# Reading the interface between a minibinder and a PilZ domain protein

A methionine, with its flexible, sulfur-containing side chain, projects from a helix in the binding site of the target, a PilZ domain-containing protein from Azospirillum. Beside that helix lie strands bearing both nonpolar and charged residues. A 68-residue minibinder covers this surface with its first and third helices.

Target sequence: MPKFDLYVVRPPEGSATVTAIPEDKQQSSQAALRNLSRAGCVVKPLGDIDLSFVKKSEAQIKLELVVRQMFAASAYKPPVSIVW

Starting binder sequence: MSKEEKVDRINDLMVEAVARGYGEGSPEAERLIREAEEIAKNDPDVRKYLRALLNIAEVIAEERRANS

All structures and binding effects here, however believable, are computed rather than measured. Substitutions are always in the binder, and each mutant is compared with the parent sequence, meaning the best design so far.

## The target helix and its neighboring strands

Is it true that V to P at position 15, with I to L at position 56, leaves binding unaffected?

Result: No, predicted binding rises sharply, and this mutant becomes the parent sequence. In helix 1, V15 touches only target Q69, whereas proline also reaches V66 and M70. In helix 3, L56 keeps target M70 and trades target V18 for L46, V67 and F71. Binder K48 also gains a salt bridge to target D48. Fuller nonpolar packing may explain the gain, but neither substitution can claim it alone.

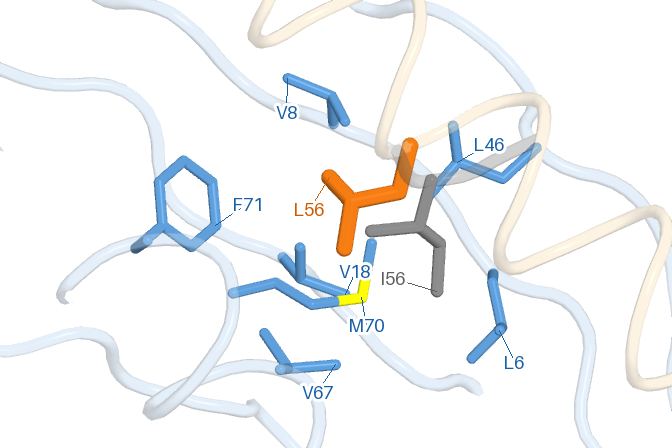
I to L at position 56, with the old side chain gray, the new one orange, and target residues including L46, V67, M70 and F71 blue. Here and below, any dashes link polar atoms that lie close in one sampled model; the text follows the consensus of the predictions, so the two can differ.

Is there any binding benefit from K to R at position 3 plus N to S at position 55?

Result: None, the pair is a large predicted liability. Either residue at position 3 rests against target F53. Serine still touches target L46 but lacks the hydrogen bond that N55 makes to its backbone. That loss is a plausible cause, though the arginine may contribute.

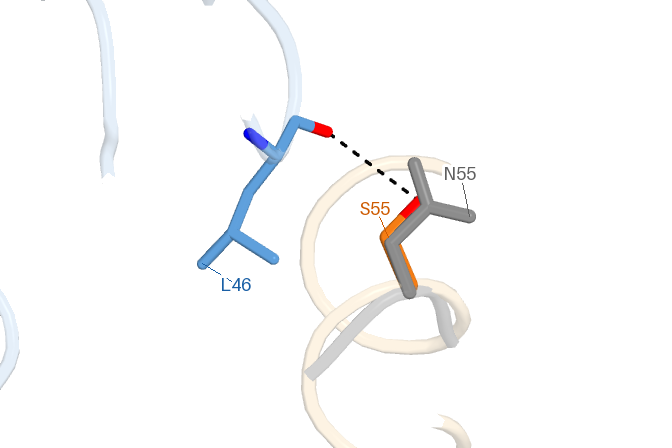
N to S at position 55, beside target L46.

Is the mutant with P to D at position 15 an improvement over the parent sequence?

Result: No, it is predicted to be a long step backward. Proline lies against target V66, Q69 and M70, while the aspartate mutant cannot be placed reliably on the target. A charge is probably costly to bury in this largely nonpolar patch.

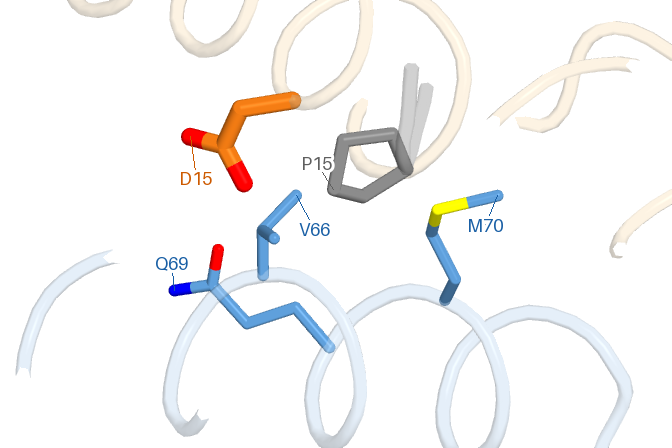
P to D at position 15, overlaid on the parent's pose near target V66, Q69 and M70.

Does P to H at position 15 give better affinity than the parent sequence has?

Result: No, computed affinity is much poorer. Histidine keeps target Q69 but loses V66 and M70, and binder E63 loses a hydrogen bond to target Y76. The larger, polar ring may fit less closely than compact proline.

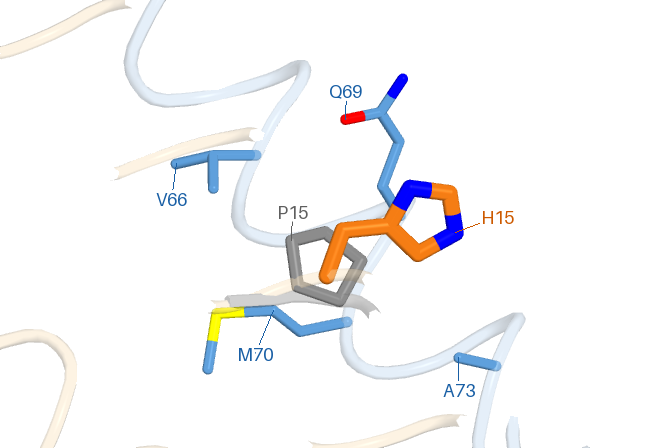
P to H at position 15, with target V66, Q69, M70 and A73.

How does D to E at position 12, with P to V at position 15, change affinity?

Result: It probably lowers it, according to the prediction. Neither acid at position 12 makes a lasting contact, and valine retains only target Q69. Lost packing against target V66 and M70 is the likelier cause, although the substitutions are not separated.

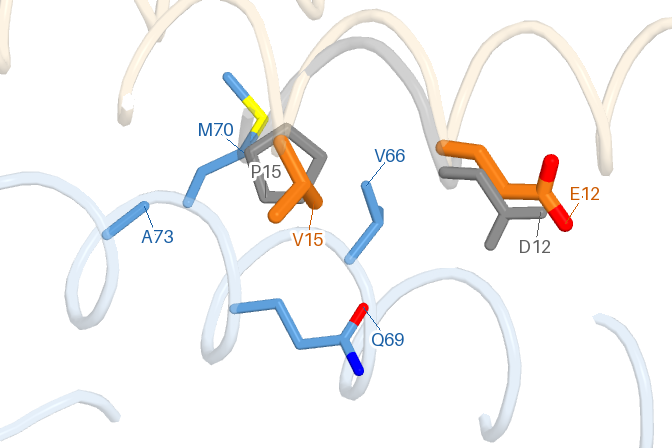
P to V at position 15 and D to E at position 12, with target V66, Q69 and M70.

What is the call on V to L at position 18 plus R to P at position 64: keep, cut or indifferent?

Result: Cut, since modelled binding worsens. Binder V18 spans target M70, A73 and S74, but leucine touches only M70. Position 64 loses its contact with target S74, and proline may also disturb the end of helix 3. Either substitution could be responsible.

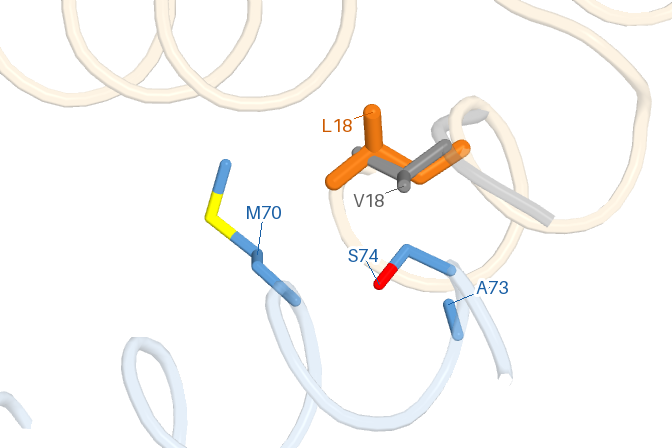
V to L at position 18, facing target M70, A73 and S74.

## The nonpolar pocket and the ends of the interface

Is it true that A to F at position 52 leaves binding unaffected?

Result: No, binding is expected to rise, and F52 joins the parent sequence. Alanine only grazes target L6, L46 and I49. Phenylalanine settles against all of them and reaches target L63, apparently filling a hydrophobic pocket between the strands and the helix.

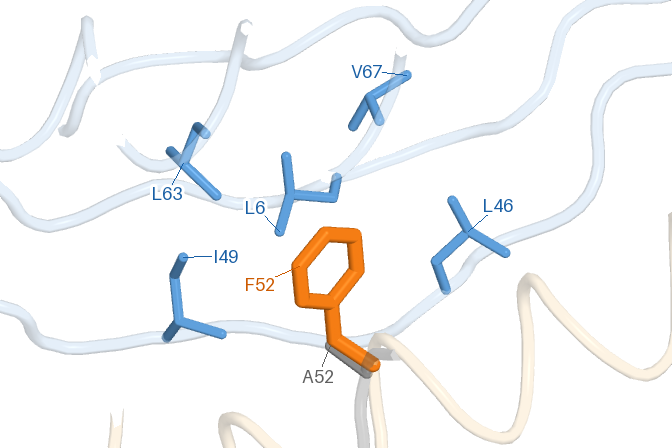
A to F at position 52, among target L6, L46, I49 and L63.

Does any binding benefit come from E to I at position 4 with F to L at position 52?

Result: None, this is a predicted liability. Isoleucine avoids the like-charge approach of E4 to target E58 but gives up a salt bridge to target K62. Leucine keeps target L6 and I49 while losing L46 and L63. Both the missing charge pair and the emptier pocket may matter.

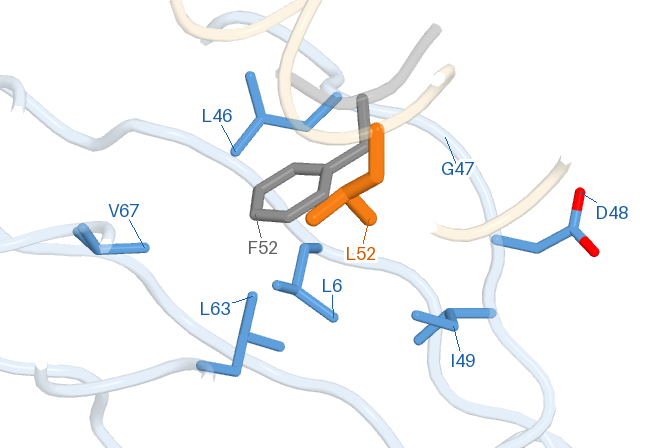
F to L at position 52, with target L6, L46, I49 and L63.

Is the mutant with A to I at position 19 and R to N at position 64 an improvement?

Result: No, its predicted binding is on par, so the parent sequence stays. Isoleucine firms up a marginal contact with target A73. Asparagine exchanges arginine's hydrogen bond to the target A73 backbone and its contact with S74 for packing against Y76. These effects may be small, or may cancel.

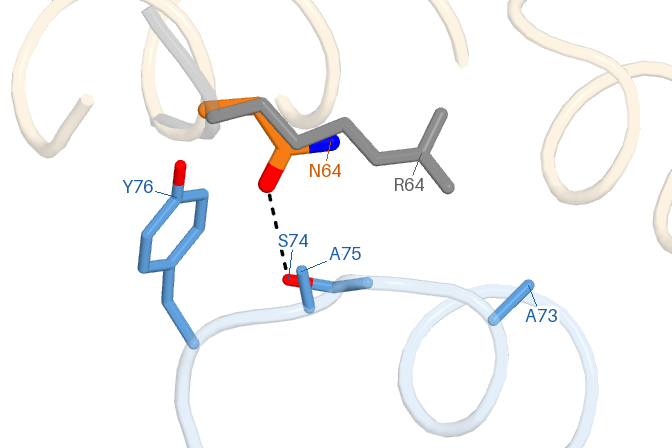
R to N at position 64, near target A73, S74 and Y76.

Does V to P at position 7 give this binder better affinity?

Result: No, predicted affinity is far poorer. Proline still touches target F53, as valine does, but binder K3 loses that residue and binder E4 stops packing against target V54 and K62. Proline lacks the backbone hydrogen used in helical bonding, so it may distort helix 1 here, even though position 15 accommodates it.

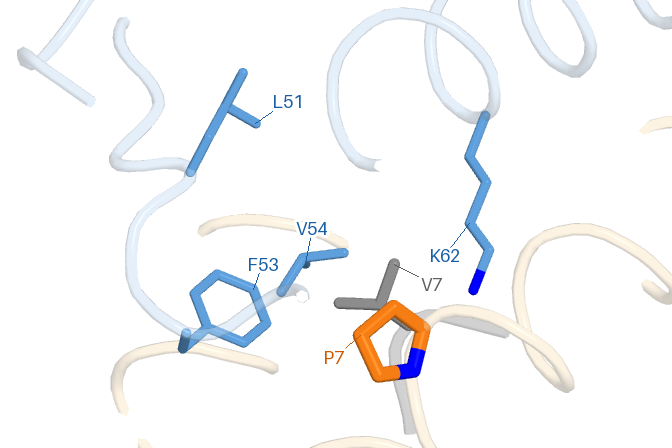
V to P at position 7, with target L51, F53, V54 and K62.

## The charged rim and the adjoining core

How does N to S at position 11, with V to E at position 59, change affinity?

Result: It probably raises it, the prediction suggests, and both substitutions enter the parent sequence. Position 11 touches target V66 before and after. Glutamate preserves valine's contact with target V8 and adds salt bridges to R10 and K44. Matching these positive charges is an appealing explanation, but serine's share is unknown.

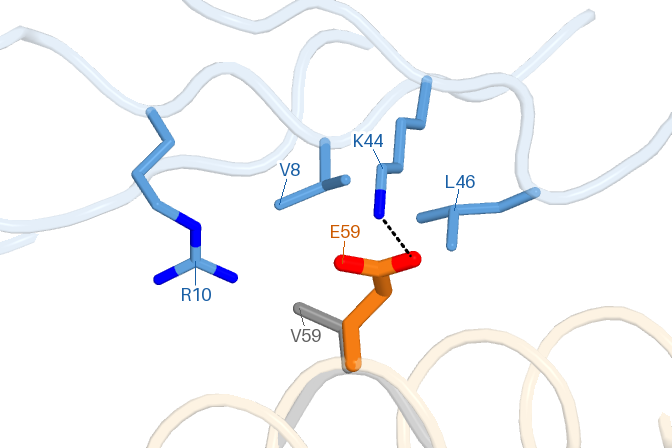
V to E at position 59, beside target V8, R10 and K44.

Keep, cut or indifferent: what is the call on L to A at position 53?

Result: Indifferent, as computed binding is flat, and the parent sequence retains leucine. L53 lies against target V66 and M70, while alanine only brushes M70. Binder F52 and L56 gain contact with target V67, which may compensate.

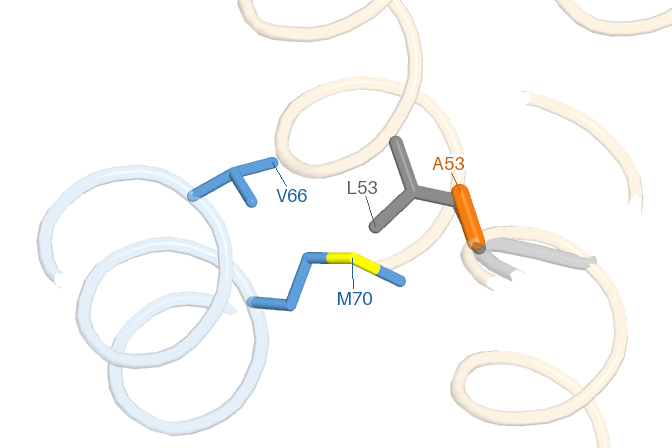
L to A at position 53, opposite target V66 and M70.

Is it true that F to V at position 52, with L to I at position 56, leaves binding unaffected?

Result: No, predicted binding drops. Valine touches target L46, G47 and I49 but misses L6 and L63, which phenylalanine reaches. Isoleucine keeps target L46, M70 and F71 but loses target V18. Shorter reach at either position could account for the drop.

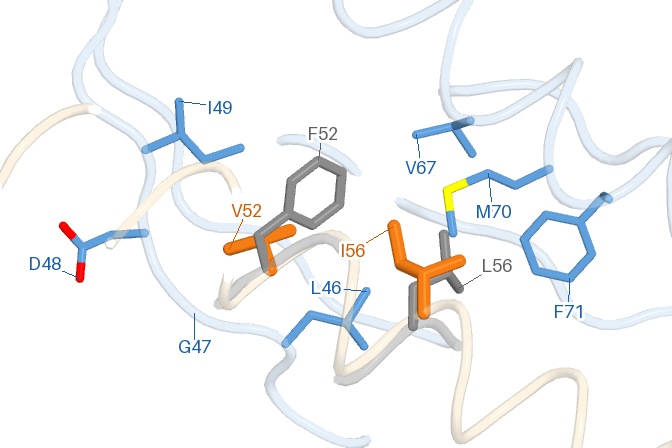
F to V at position 52 and L to I at position 56, with target L46, I49, M70 and F71.

Is there any binding benefit from D to E at position 8?

Result: None, the longer acid is a predicted liability. Both side chains form a salt bridge with target K62, although binder E4 no longer packs against that lysine. The contacts do not clearly explain the decline.

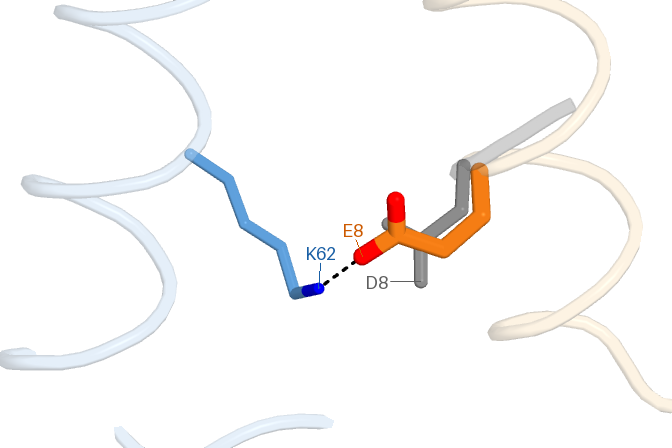
D to E at position 8, next to target K62.

Does the mutant with Y to D at position 49 improve on the parent sequence?

Result: No, it is a major step backward in predicted binding. Tyrosine rests on target I49, and the aspartate mutant yields no trustworthy bound arrangement. The substitution removes a broad ring and may bring a negative charge too near target D48 and D50.

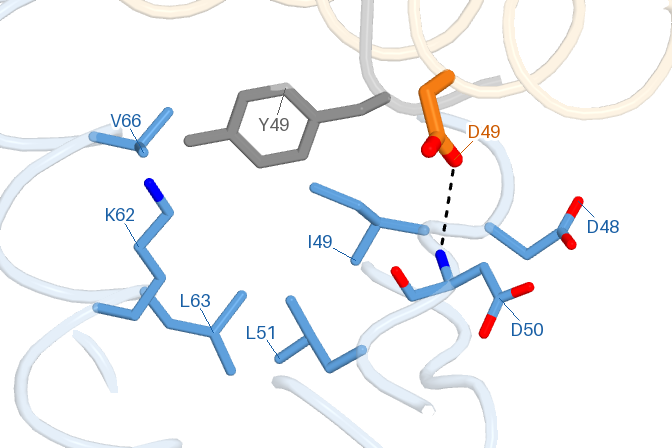
Y to D at position 49, overlaid on the parent's pose near target D48, I49 and D50.

Does A to W at position 19 give better affinity than the parent sequence has?

Result: No, modelled affinity is about equal, and alanine stays. Tryptophan makes fuller contact with target A73 but finds no other partner, suggesting that most of its ring remains exposed.

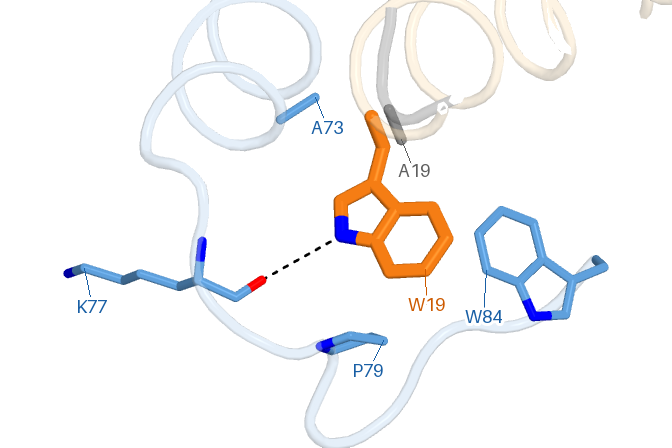
A to W at position 19, with target A73, K77, P79 and W84.

## The whole interface

The best design carries S11, P15, F52, L56 and E59. It is predicted to bind far better than the starting binder, with a confidently modelled interface.

Final binder sequence: MSKEEKVDRISDLMPEAVARGYGEGSPEAERLIREAEEIAKNDPDVRKYLRFLLNLAEEIAEERRANS

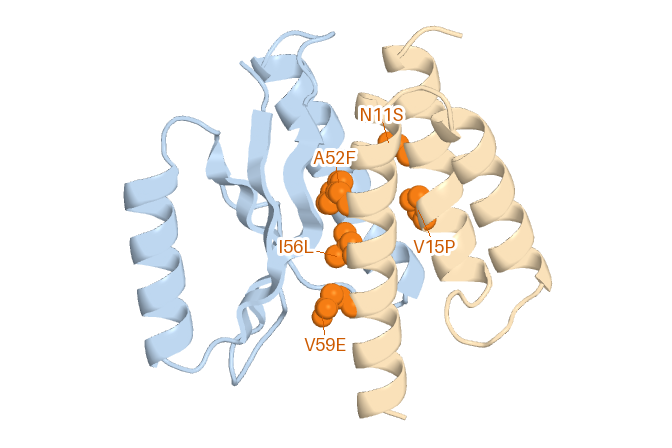
The final complex, with the target pale blue, the binder pale orange and side chains that differ from the start as orange spheres.

The predictions favor a nonpolar center. Binder M14, P15, V18, L56 and I60 surround target M70, with proline the preferred residue tried at position 15. A large aromatic side chain at binder position 52 suits the pocket of target L6, L46, I49 and L63, while binder Y49 covers target I49.

Around that center, the favored designs offer matching polar groups: binder E4 and the short acid D8 for target K62, binder E59, E62 and E63 for the basic patch of target R10 and K44, binder K48 for target D48, and binder N55 for the backbone of target L46. Several of these preferences rest on paired substitutions or on contacts alone.

Extra bulk at binder position 19 brings no predicted gain, and position 53 tolerates alanine. The predictions disfavor aspartate at positions 15 and 49, histidine at 15, proline at 7, glutamate at 8 and smaller side chains at 52.